# Fitting a nanobody to a helical site on an archaeal protein

A surface that mixes small apolar side chains with exposed charges poses a double problem: a binder must cover the apolar patch closely while compensating any charged group that it shields from water. The site considered here, on an archaeal polymerase nucleotidyl transferase domain-containing protein, is of this kind, comprising a helix and the adjoining loop.

Target sequence: MIETARRRAEMVRRWREFVGMLAEAVRKVLGDADVYVFGSVVTGECVASSDVDVLVVSDRVPESMLERGALKVEIEDAAGLPVYHPFELHFVKPDEAMHYFKKIGRNILRV

Starting nanobody (VHH): QVQLVESGGGSVQAGGSLRLSCAASGTTSILKAMGWFRQAPGKEREGVAALHPKYLETYYADSVKGRFTVSLDNAKNTVYLQMNSLKPEDTALYYCAASDGYSLNEKDPRVRIYWGQGTQVTVSA

The predicted pose of the binder on its target:
Amino acid sequence: MIETARRRAEMVRRWREFVGMLAEAVRKVLGDADVYVFGSVVTGECVASSDVDVLVVSDRVPESMLERGALKVEIEDAAGLPVYHPFELHFVKPDEAMHYFKKIGRNILRV
Amino acid sequence: QVQLVESGGGSVQAGGSLRLSCAASGTTSILKAMGWFRQAPGKEREGVAALHPKYLETYYADSVKGRFTVSLDNAKNTVYLQMNSLKPEDTALYYCAASDGYSLNEKDPRVRIYWGQGTQVTVSA
Repeated sequence: MIETARRRAEMVRRWREFVGMLAEAVRKVLGDADVYVFGSVVTGECVASSDVDVLVVSDRVPESMLERGALKVEIEDAAGLPVYHPFELHFVKPDEAMHYFKKIGRNILRV
Repeated sequence: QVQLVESGGGSVQAGGSLRLSCAASGTTSILKAMGWFRQAPGKEREGVAALHPKYLETYYADSVKGRFTVSLDNAKNTVYLQMNSLKPEDTALYYCAASDGYSLNEKDPRVRIYWGQGTQVTVSA
């Protein structure tokens, strides 16, 4: 429990390194994709227990939520993430991404 | 080399609950995804819920979110589907499925999908 929480907090602190590995995994699985980070790690308001929100935009994202779930796990495994990790992956098609960009605004970083 | 056996189907009135079980046997260590599908008369089979044993992550069709819960008992190699607040439109033959890859999509050439024989769920108005 303490070691698991410590490892998770370390990944939050080193989020840029892990997001880089996630982006590489995304390219291997989806090919063309845009990867963004948003939320408290971008605004500087994150704490050790924060999530790291990652938005993946690609025409190859499937329509089915079950298939999007399969994609998420495949990418987590390809990136070598442990079972407990802070990265919240969101998969959307380009037309769905417009709603994300409107809600998030300027607090988003392209990877 | 994987066999799946469903149980727990039956008839209930609307608003009722049922719990389906799917016992996996054989070379179950190769399985990366498990889930439930259903097929109503005259309709195509549709995905209901999926679970990935490694990350214990669960996913649901929009039509069942909040009412159905998929779970896994690793010690028994058994996946469950708890179905609450059942509706007549949930009436279908329910199939357990498992995959040696991440996807439960029959059209994905990278995976082998194993199917159970199905268990009937009937929900009366």

Residues are numbered sequentially along each chain, not by an antibody scheme. Every structure here is predicted, and every binding outcome is inferred from those predictions rather than measured.

Initially, the nanobody's CDR2 loop sets A50 against target L66, H52 against A70 and V73, and Y59 against L66 and G69. Binder Y55 spans the target's helix and loop, while K54 and E57 form salt bridges with target D77 and K72, respectively. From CDR3, Y102 covers target V73, E74 and D77, N105 meets E67, and R110 pairs with E74. Each candidate is made from, and compared with, the best design so far, called the template. All mutations are in the binder.

## 1. Y59R, Y102K and R110M

Together, Y59R, Y102K and R110M are predicted to impair binding. They remove two rings from the helix, the tyrosines' hydrogen bonds to target D77 and the G69 backbone, and the salt bridge to E74. The candidate cannot be placed reliably, and any of these losses could be responsible.

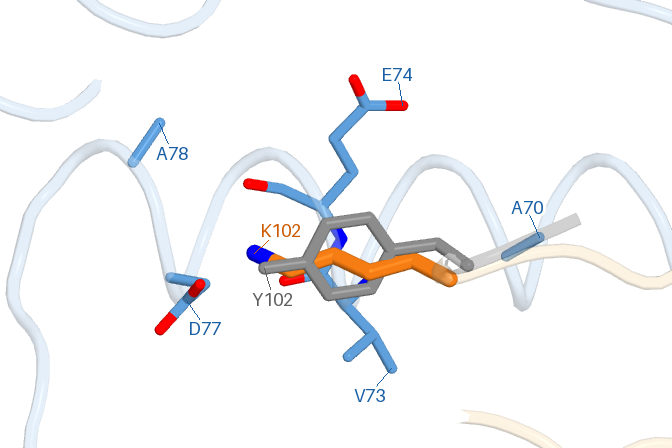
Y102K is overlaid on the template's pose near target V73, E74 and D77, with the old side chain gray, the new one orange and target residues blue. Here and below, any dashes link polar atoms that lie close in one sampled model; the description keeps to bonds found in a majority of the models.

## 2. K54R, E57R and N105S

With K54R, E57R and N105S, computed binding goes down. Binder position 54 stays positive, but the charge reversal at 57 removes the partner of target K72, and serine shortens the side chain facing E67. Repulsion from K72 may contribute, although there is no dependable complex to confirm it.

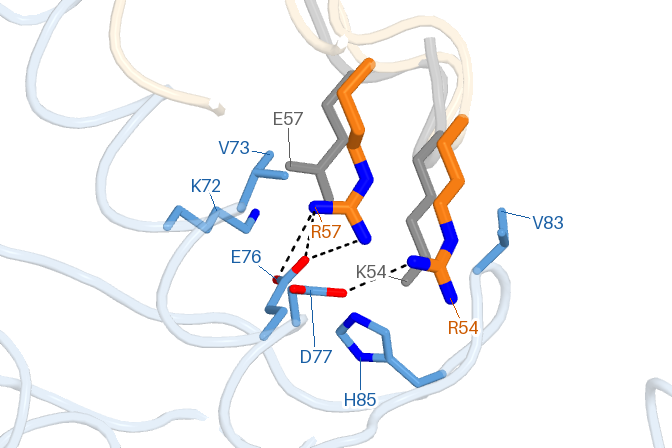
E57R and K54R are shown with target K72, E76 and D77.

## 3. K54R and E57R

The pair K54R and E57R is also inferior by the score. Both original residues form salt bridges, to target D77 and K72, and their replacements again leave the pose uncertain. The decline therefore does not require N105S, and the starting design remains the template.

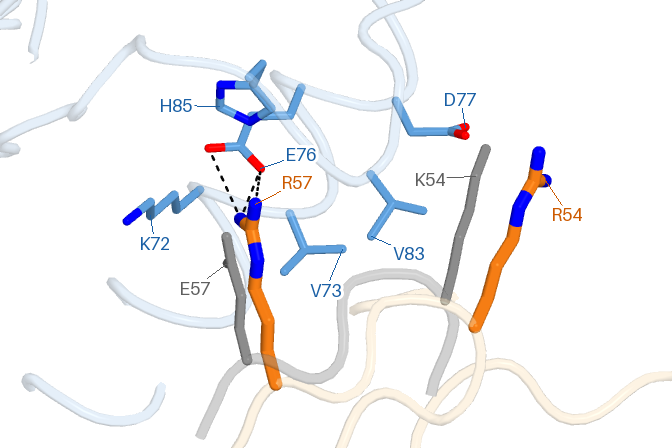
E57R and K54R appear beside target K72, V73, E76 and D77.

## 4. H52Y, K54R and E57R

The candidate carrying H52Y, K54R and E57R is predicted to bind more tightly and becomes the template. Binder Y52 covers target A70 and V73, as histidine does, and R57 forms a salt bridge with E76 despite the nearby positive charge of K72. Binder R54 only grazes target D77 and V83, and A50 loses its packing against L66.

Only H52Y separates this candidate from the previous one, so it accounts for the reversal in this background. The larger ring plausibly fits the apolar patch better, steadying the loop that presents R57.

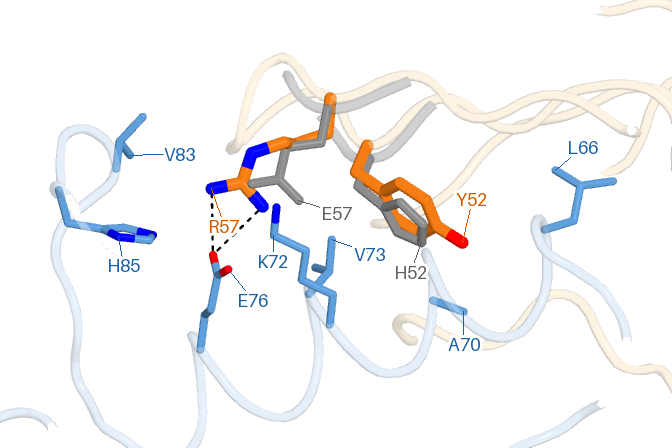
E57R and H52Y are shown with target A70, K72, V73 and E76.

## 5. Y55R, P109K and R110N

On introducing Y55R, P109K and R110N, computed binding goes up sharply, and all three are carried forward. The outgoing Y55 lies against target V73, D77 and V83 and hydrogen-bonds to D77. Arginine instead runs along target V73 and E76, forms a salt bridge with E76, and hydrogen-bonds to the backbone of L81 and P82. Binder L56 and R57 also gain contact with target V83 and V73, respectively.

Arginine suits this junction because its aliphatic stem can cover apolar surface while its charged tip reaches several oxygens. Binder K109 and N110 make no steady contact, and the salt bridge to target E74 is lost. Y55R is thus the likeliest contributor, although it is not tested alone.

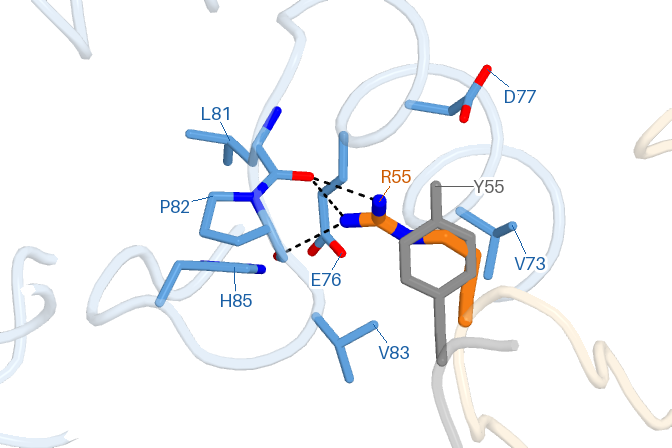
Y55R is shown among target V73, E76, L81 and P82.

## 6. Y52H, R57M and Y102R

Y52H, R57M and Y102R are predicted to impair binding severely. Histidine undoes the favorable change over target A70 and V73, methionine cannot reproduce R57's salt bridge to E76 or its hydrogen bond to H85, and binder position 102 loses its ring. No credible pose emerges to show what the replacements do.

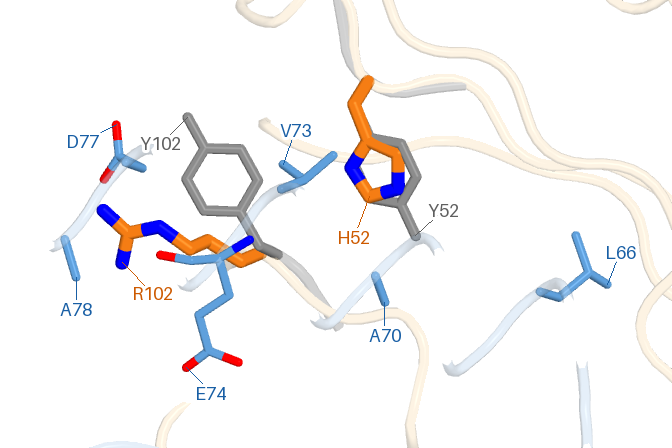
Y102R and Y52H are overlaid on the template's pose near target A70, V73, E74 and D77.

## 7. R54H and R55T

With R54H and R55T, the nanobody is predicted to bind far more weakly. Binder R54 merely brushes target V83, whereas R55 ties E76 to the loop backbone. The placement is unresolved, but the short, neutral threonine seems the more probable cause.

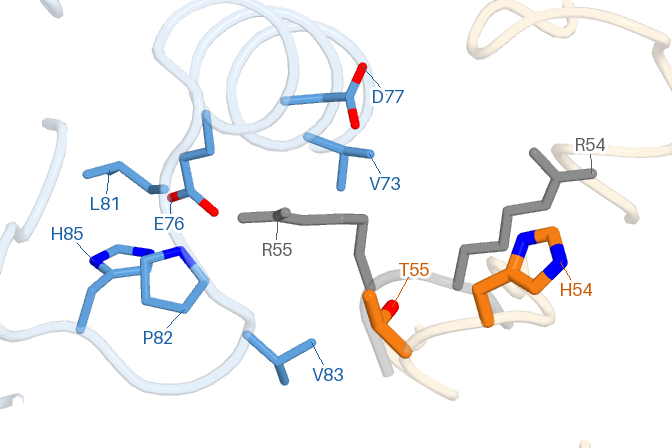
R55T and R54H are overlaid on the template's pose beside target E76, L81, P82 and V83.

## 8. A50Q and Y52S

The combination of A50Q and Y52S is far inferior by the score. Binder S52 keeps target V73 but loses A70, and Q50 only skims L66 and A70. Binder L56 also leaves target V83. New polar contacts, from binder R55 to target D77 and from Y59 to the G69 backbone, do not compensate, which suggests that covering the apolar patch matters more.

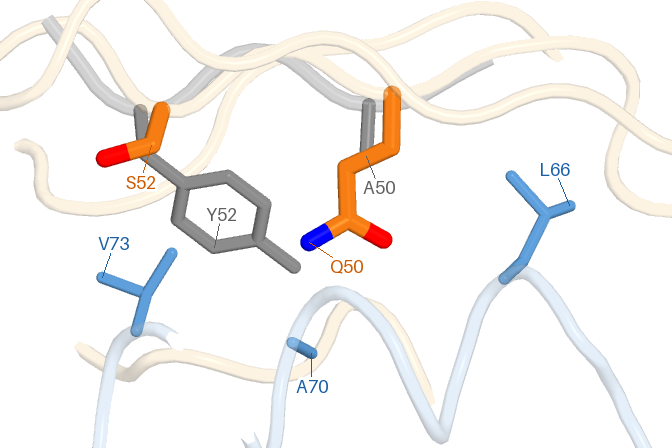
Y52S and A50Q are shown with target L66, A70 and V73.

## 9. L56V, Y59V and N105K

After L56V, Y59V and N105K, computed binding goes down. The valines keep their predecessors' target partners, V83 for position 56 and L66 and G69 for position 59. Binder K105 loses a marginal contact with target E67, while binder D62 gains one with M65. These contacts do not clearly explain the decline, though smaller side chains may bury less surface.

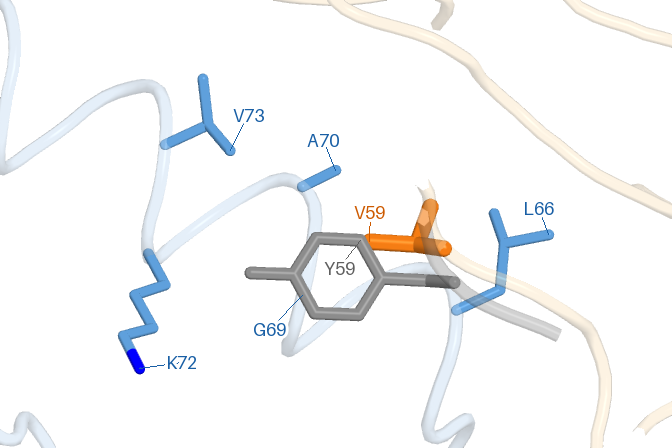
Y59V appears beside target L66, G69 and A70.

## 10. Y52F and R55H

Y52F and R55H together are predicted to impair binding greatly. Phenylalanine preserves the contacts with target A70 and V73, but histidine retains only V73, giving up E76 and the loop backbone. This points to the shorter, mostly neutral H55, without excluding a role for the missing Y52 hydroxyl.

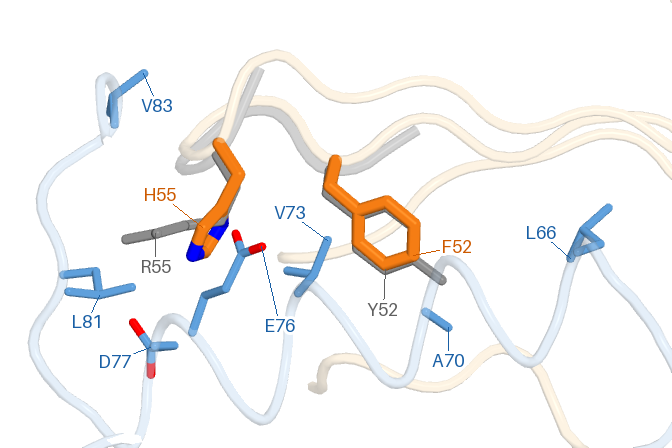
R55H and Y52F are shown with target A70, V73, E76 and L81.

## 11. Y52K, Y59N and Y102R

The candidate with Y52K, Y59N and Y102R is predicted to bind much more weakly. Three rings that line the target helix from L66 to D77 give way to polar or charged groups, and no trustworthy complex results. Positive charge appears to be a poor substitute for aromatic packing, even on an acidic helix.

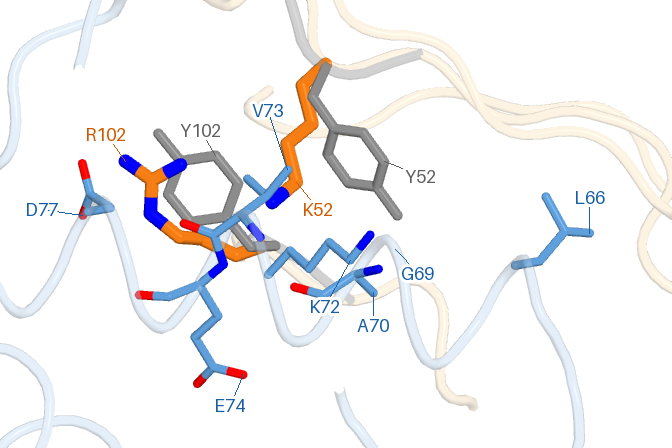
Y102R and Y52K are overlaid on the template's pose near target A70, V73, E74 and D77.

## 12. R57S and Y59D

With R57S and Y59D, computed binding goes down steeply. Serine loses the salt bridge to target E76 and the hydrogen bond to H85, and hardly reaches V73. Aspartate makes only glancing contact with target M65, L66 and G69, a surface ill suited to a carboxylate. Added bonds from binder Y52 to the target A70 backbone and from R55 to D77 do not offset these changes.

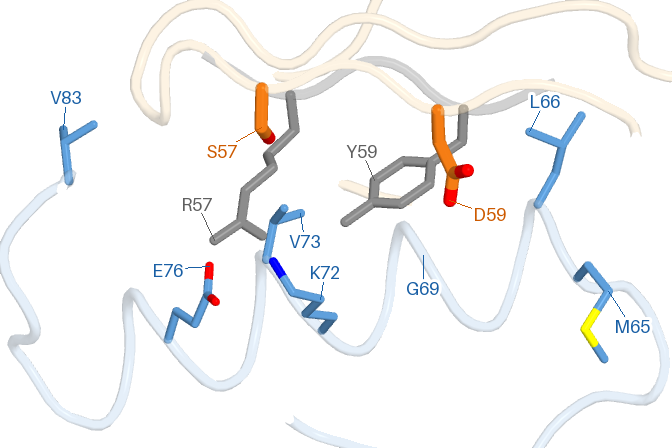
Y59D and R57S are shown with target L66, G69, V73 and E76.

## 13. R55E and Y102M

R55E and Y102M give a candidate that is markedly inferior by the score. The nanobody adopts a different pose, in which E55 hydrogen-bonds to target H90 and rests against target Y100, while M102 meets target E88 and H90. A glutamate would probably be repelled by E76 and D77 at the original site, which may help explain the move.

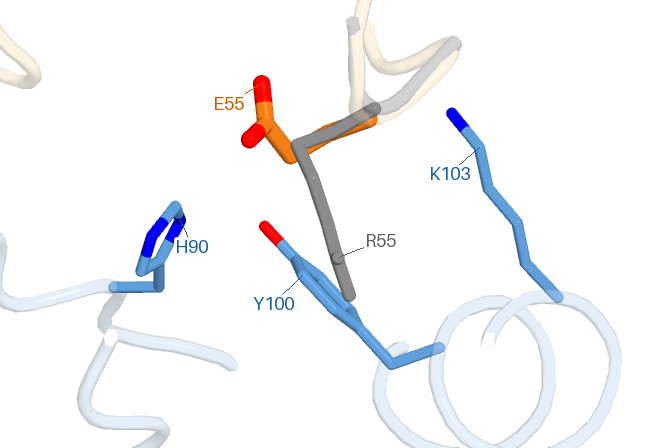
R55E is shown near target H90, Y100 and K103, with the template laid onto the new pose.

## 14. R54Y, R55I and Y59Q

Combining R54Y, R55I and Y59Q is predicted to impair binding substantially. The isoleucine side chain cannot form R55's polar bonds with target E76, L81 and P82, and glutamine replaces the ring over L66 and G69. Binder position 54 has little contact to lose, but the uncertain pose leaves the individual effects open.

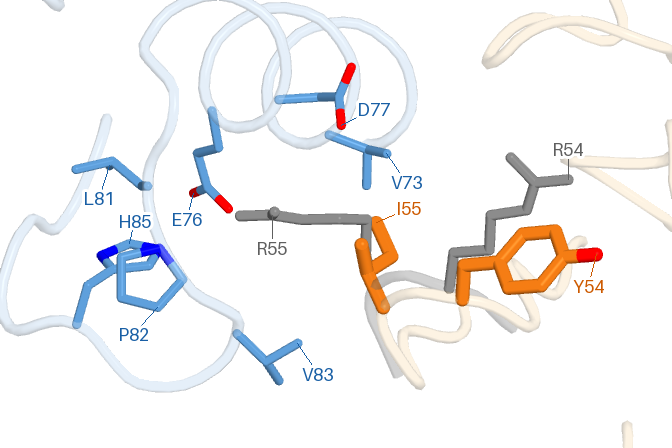
R55I and R54Y are overlaid on the template's pose beside target E76, L81, P82 and V83.

## 15. N105S and V111N

N105S and V111N are predicted to improve binding, and both enter the template. Binder S105, like the asparagine before it, lies at the edge of contact with target E67, and position 111 has no steady partner before or after. Elsewhere, binder R55 gains a salt bridge to target D77 and a hydrogen bond to the E76 backbone, while L56 loses V83. The benefit may be indirect, since the mutated residues' own contacts do not account for it.

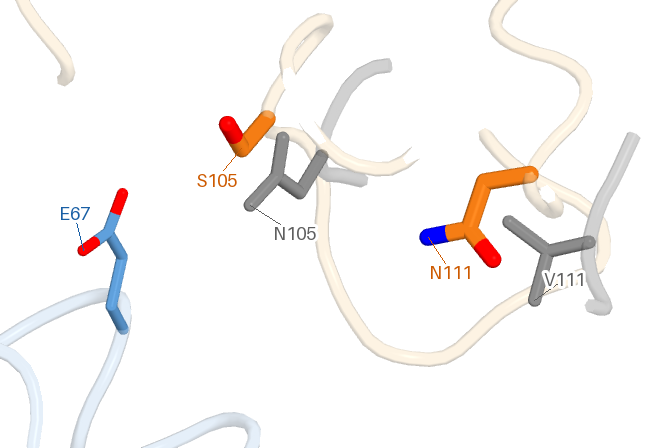
N105S and V111N are shown with target E67.

## 16. R57D, Y59F and Y102I

With R57D, Y59F and Y102I, the nanobody is predicted to bind far more weakly. Aspartate puts a negative charge where R57 pairs with target E76, and isoleucine removes both a ring and its hydrogen bond to D77. Phenylalanine, replacing the tyrosine over target G69, looks the mildest change, but the modelled complex is too uncertain to confirm this.

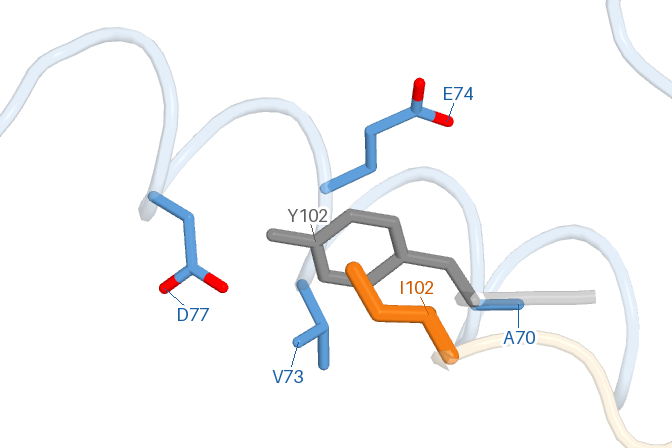
Y102I appears beside target V73, E74 and D77.

## 17. R55N, R57G and S105Q

Following R55N, R57G and S105Q, computed binding goes down by a wide margin. Both arginines that cover target V73 and pair with E76 are gone, and the nanobody finds no well-defined placement. Their loss probably outweighs the change at binder position 105, which scarcely meets target E67 in the template.

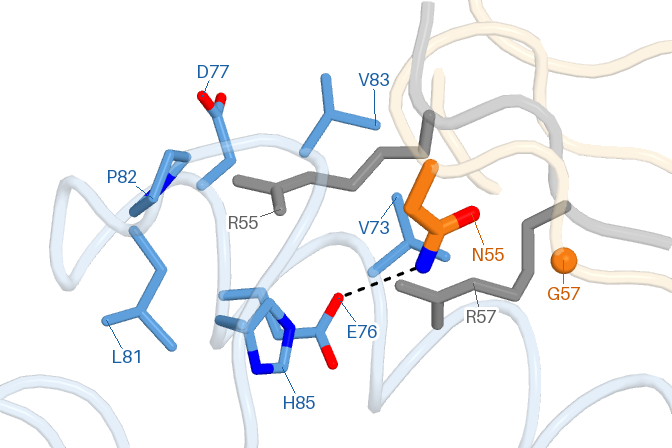
R55N and R57G are shown with target V73, E76, D77 and L81.

## 18. Y52T and Y102E

The candidate bearing Y52T and Y102E is greatly inferior by the score. Threonine offers less surface to target A70 and V73, and glutamate would bring a like charge toward E74 and D77. Both explanations rest on the template's geometry, as the new pose is unreliable.

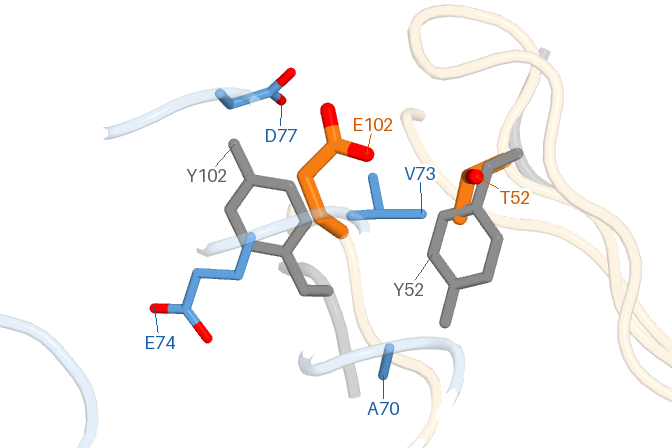
Y102E and Y52T are overlaid on the template's pose near target A70, V73, E74 and D77.

## The final design

The best design is candidate 15, which is predicted to bind far more tightly than the starting nanobody. It carries H52Y, K54R, Y55R, E57R, N105S, P109K, R110N and V111N.

Final sequence: QVQLVESGGGSVQAGGSLRLSCAASGTTSILKAMGWFRQAPGKEREGVAALYPRRLRTYYADSVKGRFTVSLDNAKNTVYLQMNSLKPEDTALYYCAASDGYSLSEKDKNNRIYWGQGTQVTVSA

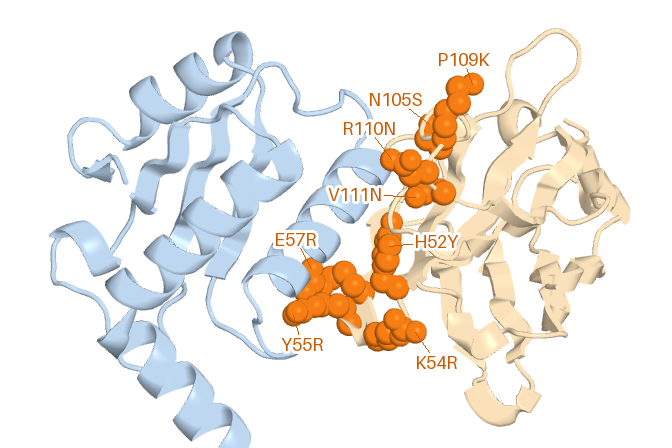
The final complex is shown with the target pale blue, the binder pale orange and the side chains that differ from the start as orange spheres.

## What this target wants from a binder

The predictions favor aromatic rings along the helix and arginines at its acidic end. Binder Y52 covers target A70 and V73, Y59 lies over G69, and Y102 spans V73, E74 and D77 while hydrogen-bonding to D77. Binder R55 pairs with target E76 and D77 and bonds to the backbone of E76, L81 and P82. Binder R57 adds another salt bridge to E76, although its introduction alongside R54 is favorable only with Y52 present. Only H52Y is isolated as a gain, so the other preferences are inferred from grouped mutations.

The same predictions disfavor small or flexible polar replacements for the tyrosines, shorter neutral side chains in place of R55 and R57, and acidic residues at binder positions 55, 57, 59 or 102 of the developed interface. Positive charge is not favored everywhere, since every candidate with lysine or arginine at 52, 59 or 102 is inferior by the score. It fares best at 55 and 57, where a long side chain can lie across target V73 and still reach E76.